Designing a nanobody against an Imm33-like domain

A phenylalanine on a strand of the target, an Imm33-like domain-containing protein from Gammaproteobacteria, belongs to an aromatic patch bordered by charged residues. Our binder, a nanobody, is modelled against this patch. Nothing here has been measured: every structure and every effect on binding is a computed prediction.

Target sequence: MTKEQILLCEKYSTEYYGIDFDQKVGIALQTLESEPLHALRHVDEKGTSGWFIWGGEFKDDSEFFQSLCGVHLHKYCPHILKYLALKPGYRIMIDRKGFEDIWFDNELIS

Starting binder: QVQLVESGGGLVQPGRSLRLSCAASGYTRSSIAMAWYRQAPGKQRELVASIFGRDYINYADSVKGRFTISRDNGKNTVYLQMNSLKPEDTAVYYCNVYFTDYWGQGTQVTVSS

Backbone model:
């Protein structure tokens, strides 16, 4: 888990920027069976990691995202965990068949 | 320390418009996930609109088509344009760094004949 995060950050030549287990993510729990899985990271603040995670199509629904402490992510979305040490500004699109598209979006942090 | 200051509330007649502003300070000039909540007397605070990423926006069903959340790039200000206001929209409106305990002081919106 931590080893996978380090290797991923090395692959993309970026610093390790983990989340604390007390920090929250925004996550659309009802969507996680749909692919691709998406995530993006805003600048973190005290209490939140800056991560937003969903599967498949984004929907305009005020109940789309739930708050989840990072410590519980392994129960709901274990496949995303290795990516969550990417620093604010990163965006992720993955599936369970090996597709991985990871890029930096400066507009998330500027 | 993040500080949030709401403004733009007031007393208006039904059918009119108001534009709320939330100025955020105390962090680097970065886009952050923001939400507007409202709380009417005797009710729990409810999410009205949220914005994250560049354009990922959520609205409560009761305000869709009437309210628009937007962000001013480079000024750390989030807006809520409220059109076609109804008496049911009467509430204190709060801005919030989404999924945190950082809240503004609120601004009162009263829609009355």

Numbering runs sequentially along each chain and follows no antibody scheme. Both chains have a Phe52, so keep track of which is which. All substitutions are in the binder, and each trial is compared with the baseline, the best design so far.

1. Problem: What is the expected effect of Y27N+A33R on binding? Solution: It is likely impaired. In the binder's CDR1, Tyr27 grazes target Glu45 and Ala33 rests against target Phe52. The variant has no reliable pose, so its contacts are unknown. A long, charged arginine may not fit where a methyl group meets a ring, though either substitution could be responsible.

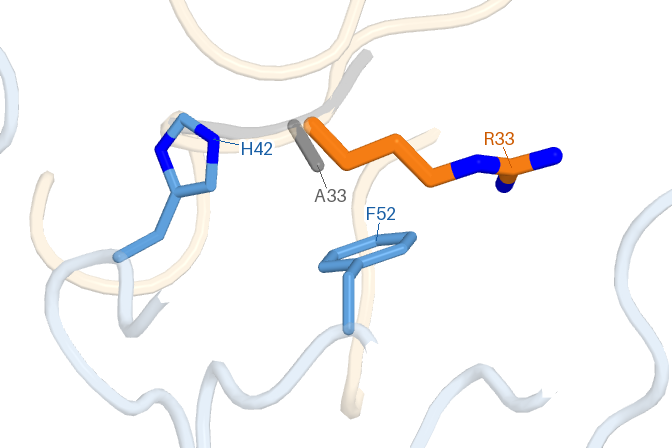
A33R laid onto the earlier pose near target His42 and Phe52, with the old side chain gray, the new one orange and target residues blue. Dashes in these pictures mark polar contacts in a single prediction; a bond that most other predictions lack is treated as absent in the text.

2. Problem: With F52H, would the binder hold on more firmly? Solution: No, less firmly, by prediction. Binder Phe52, in CDR2, nestles among target Leu40, Phe52, Trp54, Phe58 and Phe65. With histidine there, the complex cannot be modelled confidently. This substitution comes alone, and suggests that a smaller, more polar ring is a poor match for such hydrophobic surroundings.

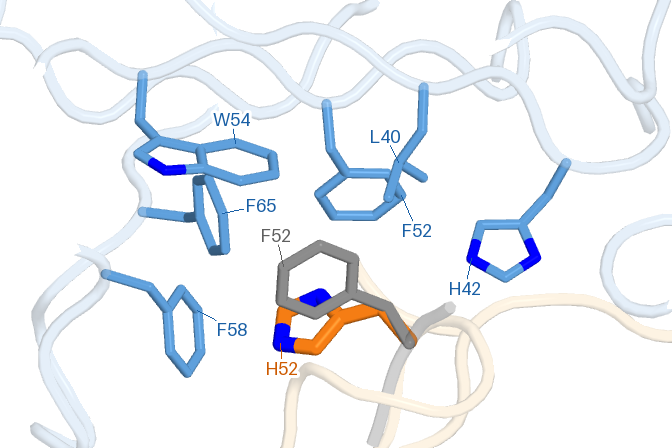
F52H among target Leu40, Phe52, Trp54, Phe58 and Phe65.

3. Problem: True or false: S30F+S31L boosts affinity. Solution: False; predicted affinity goes down. In CDR1, Ser30 touches target Val43 and Ile109 and hydrogen-bonds to the Ile109 backbone, while Ser31 pairs backbone to backbone with target Ser110. The variant's placement is uncertain. Bulky hydrophobic groups might prevent this close approach, and phenylalanine lacks serine's hydroxyl.

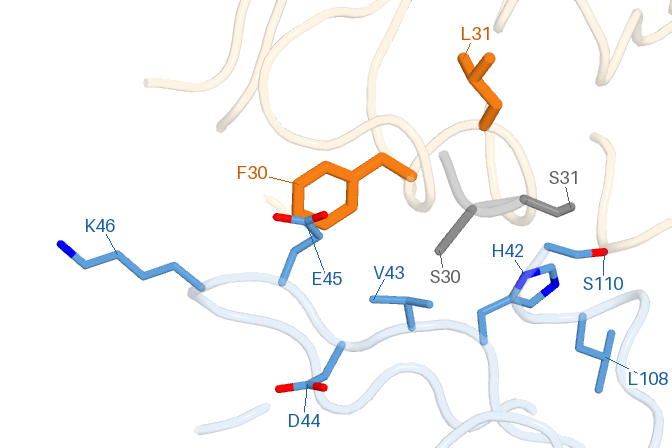
S30F+S31L laid onto the earlier pose near target Val43, Leu108 and Ser110.

4. Problem: Can you tell me whether I32L+A33R improves affinity? Solution: No, computed affinity drops. Ile32, in CDR1, only brushes target His42, Val43 and Glu45, and Ala33 meets target Phe52. No dependable pose emerges. Sharing A33R with trial 1 casts suspicion on the arginine, but neither trial isolates it.

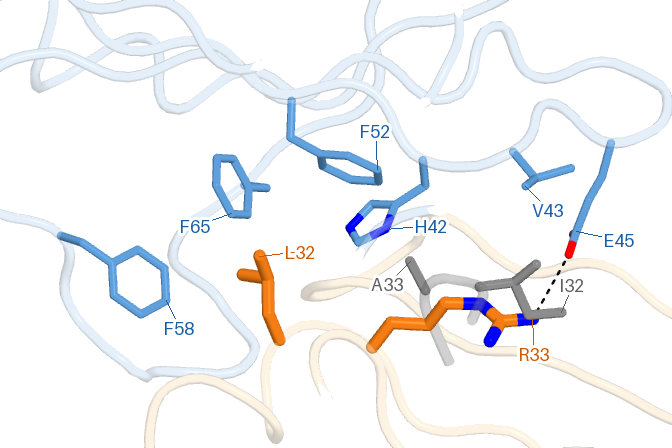
I32L+A33R with target His42, Val43, Glu45 and Phe52.

5. Problem: How would you rate F52Y+G53Y for binding? Solution: Harmful, most likely. Binder Phe52 occupies the aromatic patch, and Gly53 beside it makes a backbone hydrogen bond to target His42. The variant's binding mode is unresolved. One substitution brings a hydroxyl to a hydrophobic site and the other puts a ring where there is no side chain; either could disturb CDR2.

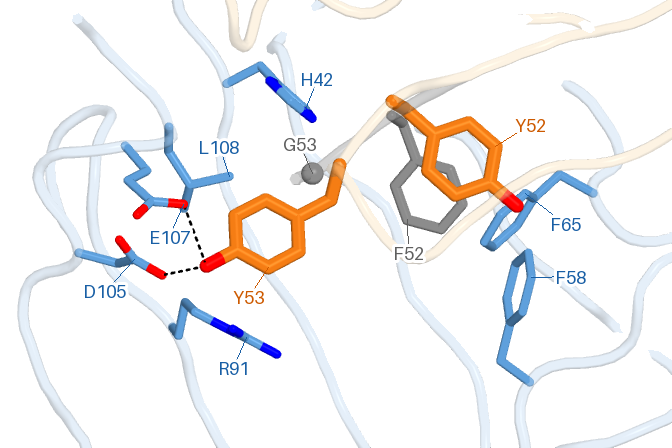
F52Y+G53Y with target His42, Phe58, Phe65 and Arg91.

6. Problem: What is the expected effect of I57T? Solution: Binding is likely improved. This CDR2 position only skims target Phe58 and Asp60, whether it holds isoleucine or threonine, so the contacts do not explain the gain. A smaller, polar side chain may simply suit the edge of the interface. I57T enters the baseline.

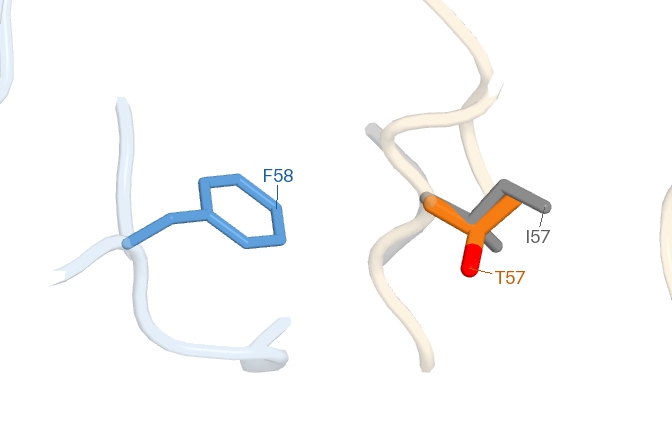
I57T beside target Phe58.

7. Problem: Would F52Y+T57I give a firmer hold? Solution: No, a far weaker one is predicted. Position 57, at the rim near target Phe58 and Asp60, loses the threonine it has just gained. Isoleucine there is compatible with a pose in the starting design, so the lack of a credible one now points toward binder Tyr52, whose hydroxyl may be hard to accommodate in the patch.

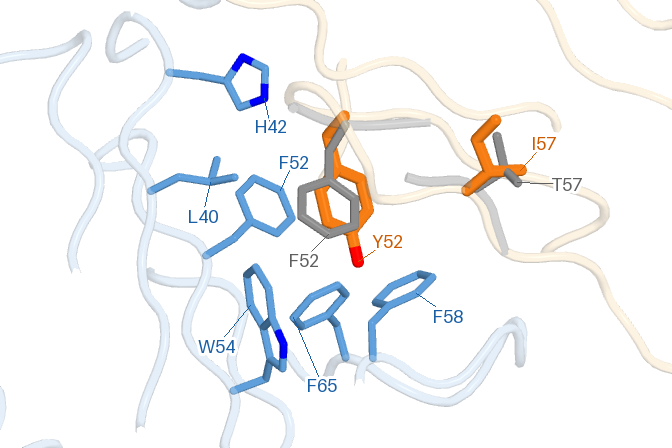
F52Y laid onto the earlier pose among target Leu40, Phe52, Trp54 and Phe65.

8. Problem: True or false: R54Y+T57K+T100R raises affinity. Solution: False; modelled affinity falls sharply. Arg54, in CDR2, forms salt bridges with target Asp105 and Glu107, despite the like charge of target Arg91 nearby. Thr57 is peripheral, and Thr100 in CDR3 leans on target Thr48. The variant cannot be placed with confidence. Tyrosine cannot form those salt bridges, a plausible cost, but the substitutions are inseparable here.

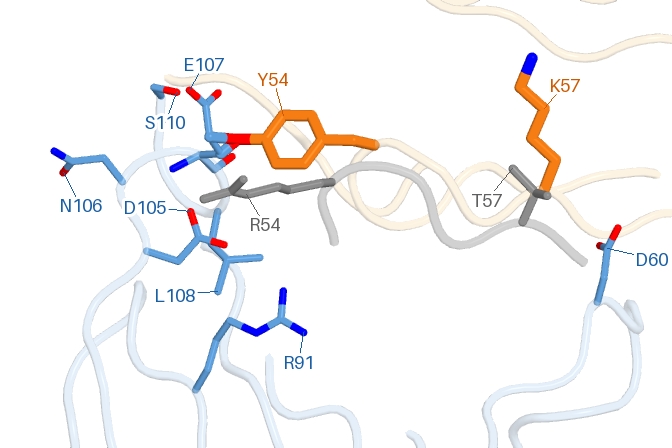
R54Y+T57K with target Asp60, Arg91, Asp105 and Glu107.

9. Problem: Does F52W+Y98L improve affinity? Solution: No, predicted affinity drops steeply. Binder Phe52 and CDR3 Tyr98 both press against target Phe52, and changing them leaves no trustworthy pose. Tryptophan may be too large for the patch, leucine may miss the ring contact, or both.

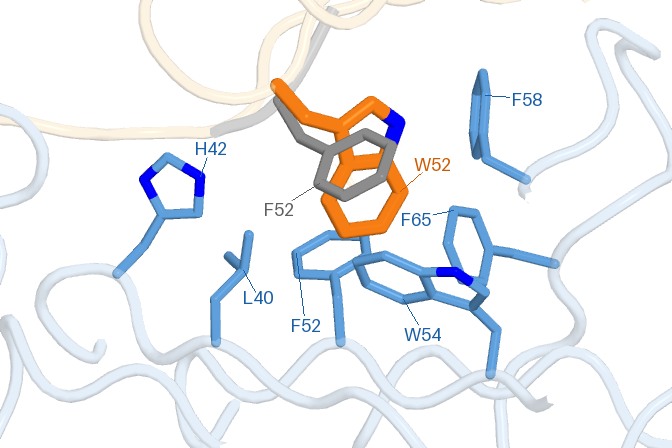
F52W laid onto the earlier pose among target Leu40, Phe52, Trp54 and Phe58.

10. Problem: How does V97I+F99L rate for binding? Solution: Beneficial, most likely. In CDR3, Val97 grazes target Glu45, whereas Ile97 makes no lasting contact. Phe99 spreads over target Gly26, Phe52, Phe65, Gln66 and Ser67, whereas Leu99 keeps only Phe52. The interface shrinks here, so the contacts leave the improvement unexplained. Both substitutions are carried forward.

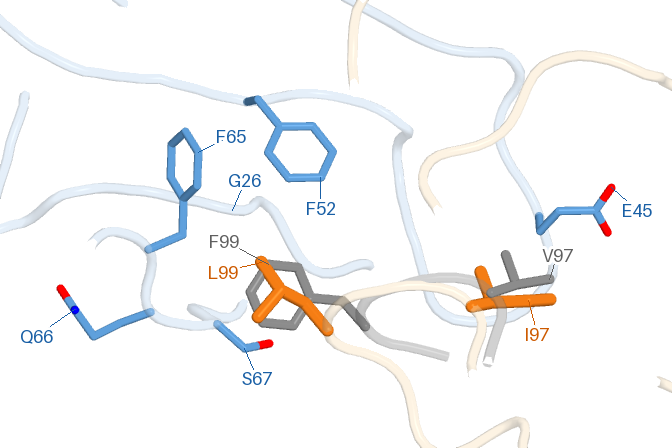
V97I+F99L with target Glu45, Phe52, Phe65 and Gln66.

11. Problem: What should we expect from A33P+Y59F? Solution: Binding is likely improved. Pro33 keeps alanine's contact with target Phe52 and adds His42, while binder Leu99 now reaches target Phe65. In CDR2, position 59 hydrogen-bonds to target Asp60 through its backbone both before and after. Proline's compact ring may fill space and steady CDR1, although the credit cannot be divided. Both join the baseline.

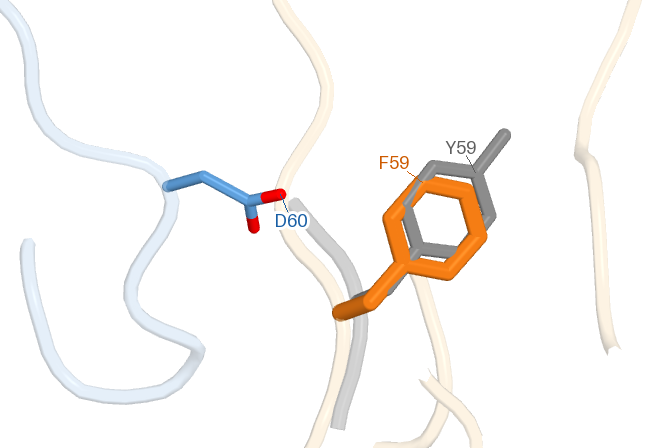
Y59F beside target Asp60.

12. Problem: Would T28D+T100A+Y102F tighten the hold? Solution: Yes, according to the prediction. In CDR1, Asp28 loses threonine's faint touch on target Val43. In CDR3, Ala100 merely brushes target Lys46 and Thr48, where threonine rests on Thr48, and Phe102 grazes Lys46 but no longer Glu45. Elsewhere, binder Phe59 gains a backbone hydrogen bond with target Ser62 and Ile97 settles against target Glu45, while Leu99 leaves target Phe65. The benefit may therefore be indirect. All three substitutions are kept.

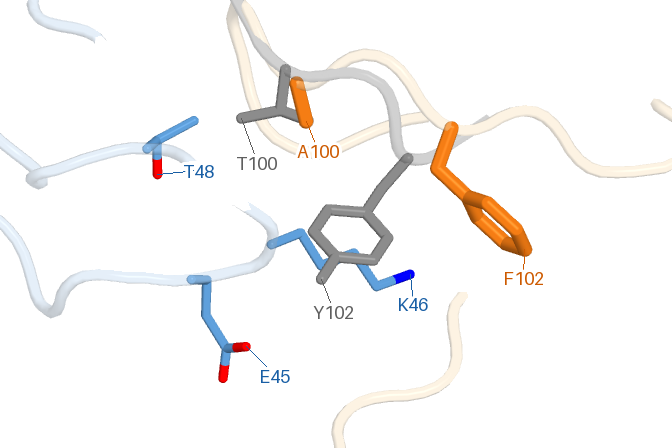
T100A+Y102F with target Glu45, Lys46 and Thr48.

13. Problem: True or false: S30E+P33H boosts affinity. Solution: False; a large loss is predicted. Ser30 now only skims target Ile109 and Ser110, while Pro33 lies against target His42 and Phe52. The variant has no convincing pose. Histidine may crowd a space that suits alanine and proline, though the added glutamate could also contribute.

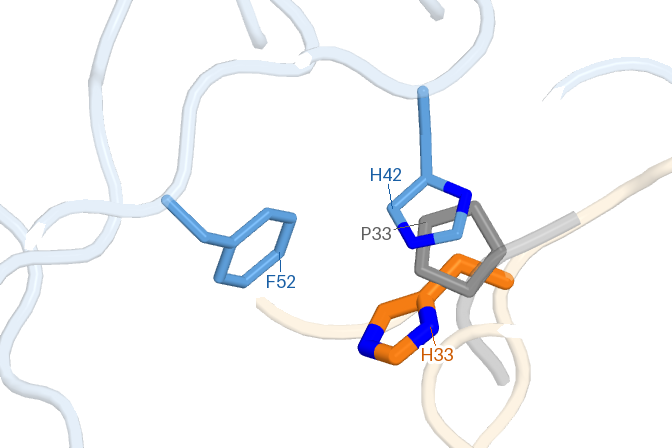
P33H with target His42 and Phe52.

14. Problem: Will P33K+R54K improve affinity? Solution: No, computed affinity falls a long way, and the pose becomes uncertain. Lys33 brings length and charge to the spot beside target His42 and Phe52. Lys54 keeps a positive charge for target Asp105 and Glu107, but lacks arginine's broad hydrogen-bonding head. Either change could account for the loss.

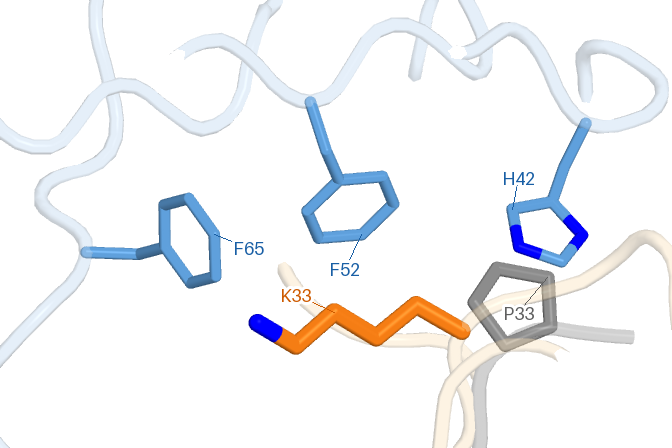
P33K laid onto the earlier pose near target His42, Phe52 and Phe65.

15. Problem: How would you rate R29L+G53S for binding? Solution: Very harmful, most likely. Arg29, in CDR1, has only slight contact with target Ile109 and Ser110, while the Gly53 backbone bonds to target His42. No reliable complex results. Glycine may supply room or a backbone shape that serine and tyrosine cannot, but neither replacement is tested alone.

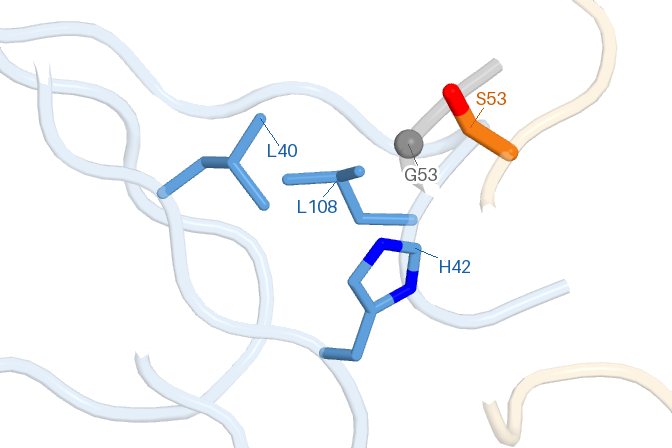
G53S with target Leu40, His42 and Leu108.

16. Problem: What is the expected effect of D101Y? Solution: Binding is likely much impaired. Asp101, in CDR3, just reaches target Lys24, and with tyrosine the binder cannot be confidently positioned. So slight a contact hardly explains so large a loss. The aspartate may offer a favorable charge near the lysine, or support the shape of its own loop.

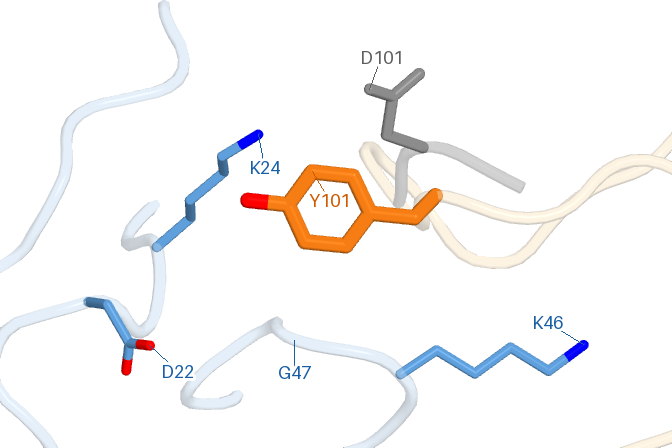
D101Y laid onto the earlier pose near target Asp22, Lys24 and Lys46.

17. Problem: With F52M+Y56F+F59Y, would the binder hold more firmly? Solution: No, far less firmly, by prediction. Binder Met52 keeps target Leu40, Phe52 and Phe65 and adds His42, but loses Trp54 and Phe58. Phe56, in CDR2, retains tyrosine's contacts with target Leu40, Trp54 and Phe58 and adds Arg91. Tyr59 preserves the backbone bonds to target Asp60 and Ser62. A flexible chain covering the aromatic patch less well is a reasonable explanation, though the other substitutions may share the cost.

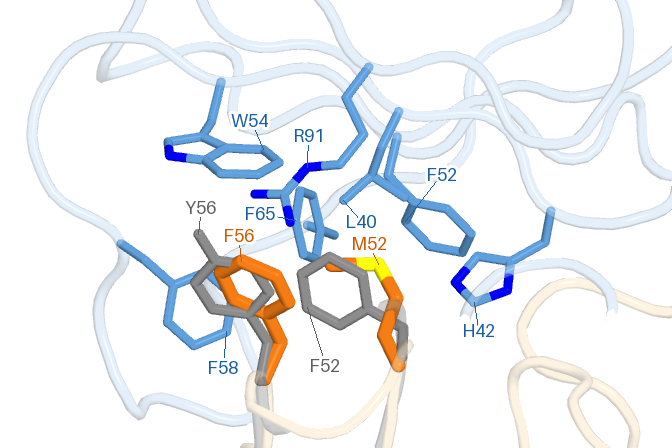
F52M+Y56F with target Leu40, Phe52, Trp54, Phe58 and Arg91.

18. Problem: True or false: P33R+F59Y+I97V raises affinity. Solution: False; predicted affinity goes far down, with no dependable pose. Pro33 meets target His42 and Phe52, Phe59 bonds to target Asp60 and Ser62, and Ile97 lies against target Glu45. Tyr59 and Val97 both occur in earlier baselines, making Arg33 the likeliest cause, although both reversions undo parts of previous gains.

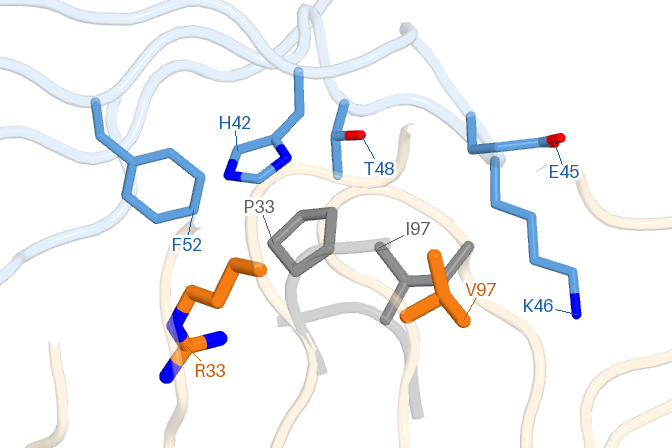
P33R+I97V laid onto the earlier pose near target His42, Glu45 and Phe52.

19. Problem: Can you tell me whether F59L+Y98F improves affinity? Solution: No, predicted affinity is about steady. Leu59 keeps the backbone bonds to target Asp60 and Ser62, and Phe98 keeps the contacts with target Phe52 and Phe65, although binder Tyr27 slips off target Glu45. Apparently these contacts need neither the ring at 59 nor the hydroxyl at 98. The baseline stands.

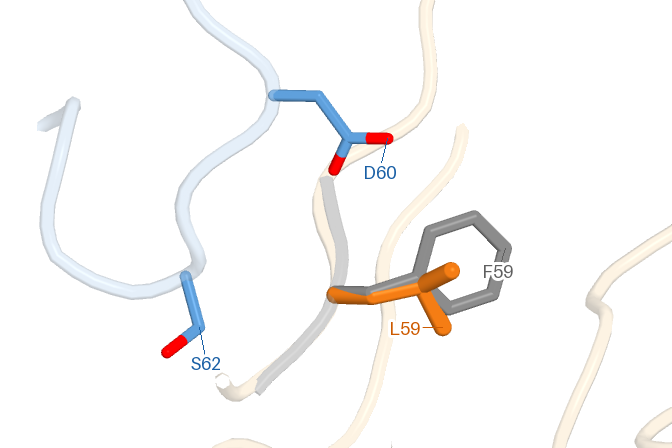
F59L with target Asp60 and Ser62.

The best design overall is that of trial 12, carrying T28D+A33P+I57T+Y59F+V97I+F99L+T100A+Y102F. It is predicted to bind far better than the starting nanobody, with a confidently modelled interface.

Final binder: QVQLVESGGGLVQPGRSLRLSCAASGYDRSSIPMAWYRQAPGKQRELVASIFGRDYTNFADSVKGRFTISRDNGKNTVYLQMNSLKPEDTAVYYCNIYLADFWGQGTQVTVSS

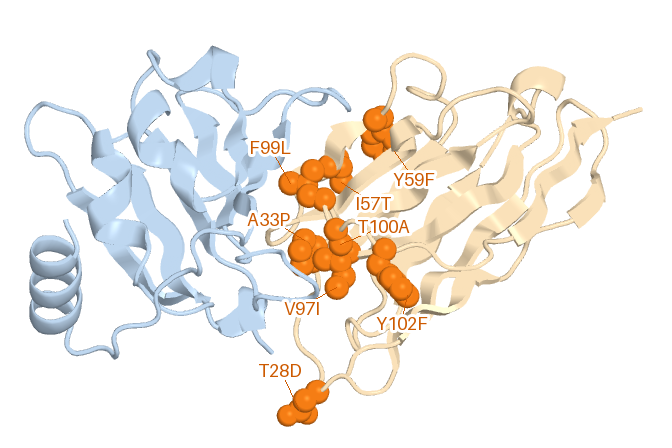
The final complex, with the target pale blue, the binder pale orange and side chains that differ from the start shown as orange spheres.

What, then, does this target want? The predictions favor hydrophobic cover for its patch of Leu40, Phe52, Trp54, Phe58 and Phe65. That means phenylalanine at binder position 52, supported by Tyr56, an aromatic ring at 98 and leucine at 99, with a compact residue such as proline at 33.

Around this core, they favor keeping binder Arg54 against target Asp105 and Glu107, Gly53 beside target His42, and small serines at 30 and 31 near the target's C-terminus. Binder Asn58, position 59 and framework Lys64 hydrogen-bond along the target loop from Lys59 to Ser62; position 59 uses its backbone and appears to accept phenylalanine or leucine. Threonine at 57 and aspartate at 101 are also preferred, despite their slight contacts.

The predictions disfavor replacing binder Phe52, placing long or charged side chains at 33, adding a side chain at 53, and giving up Arg54. Most of those warnings come from combined substitutions, so they are less certain than the isolated losses with F52H and D101Y.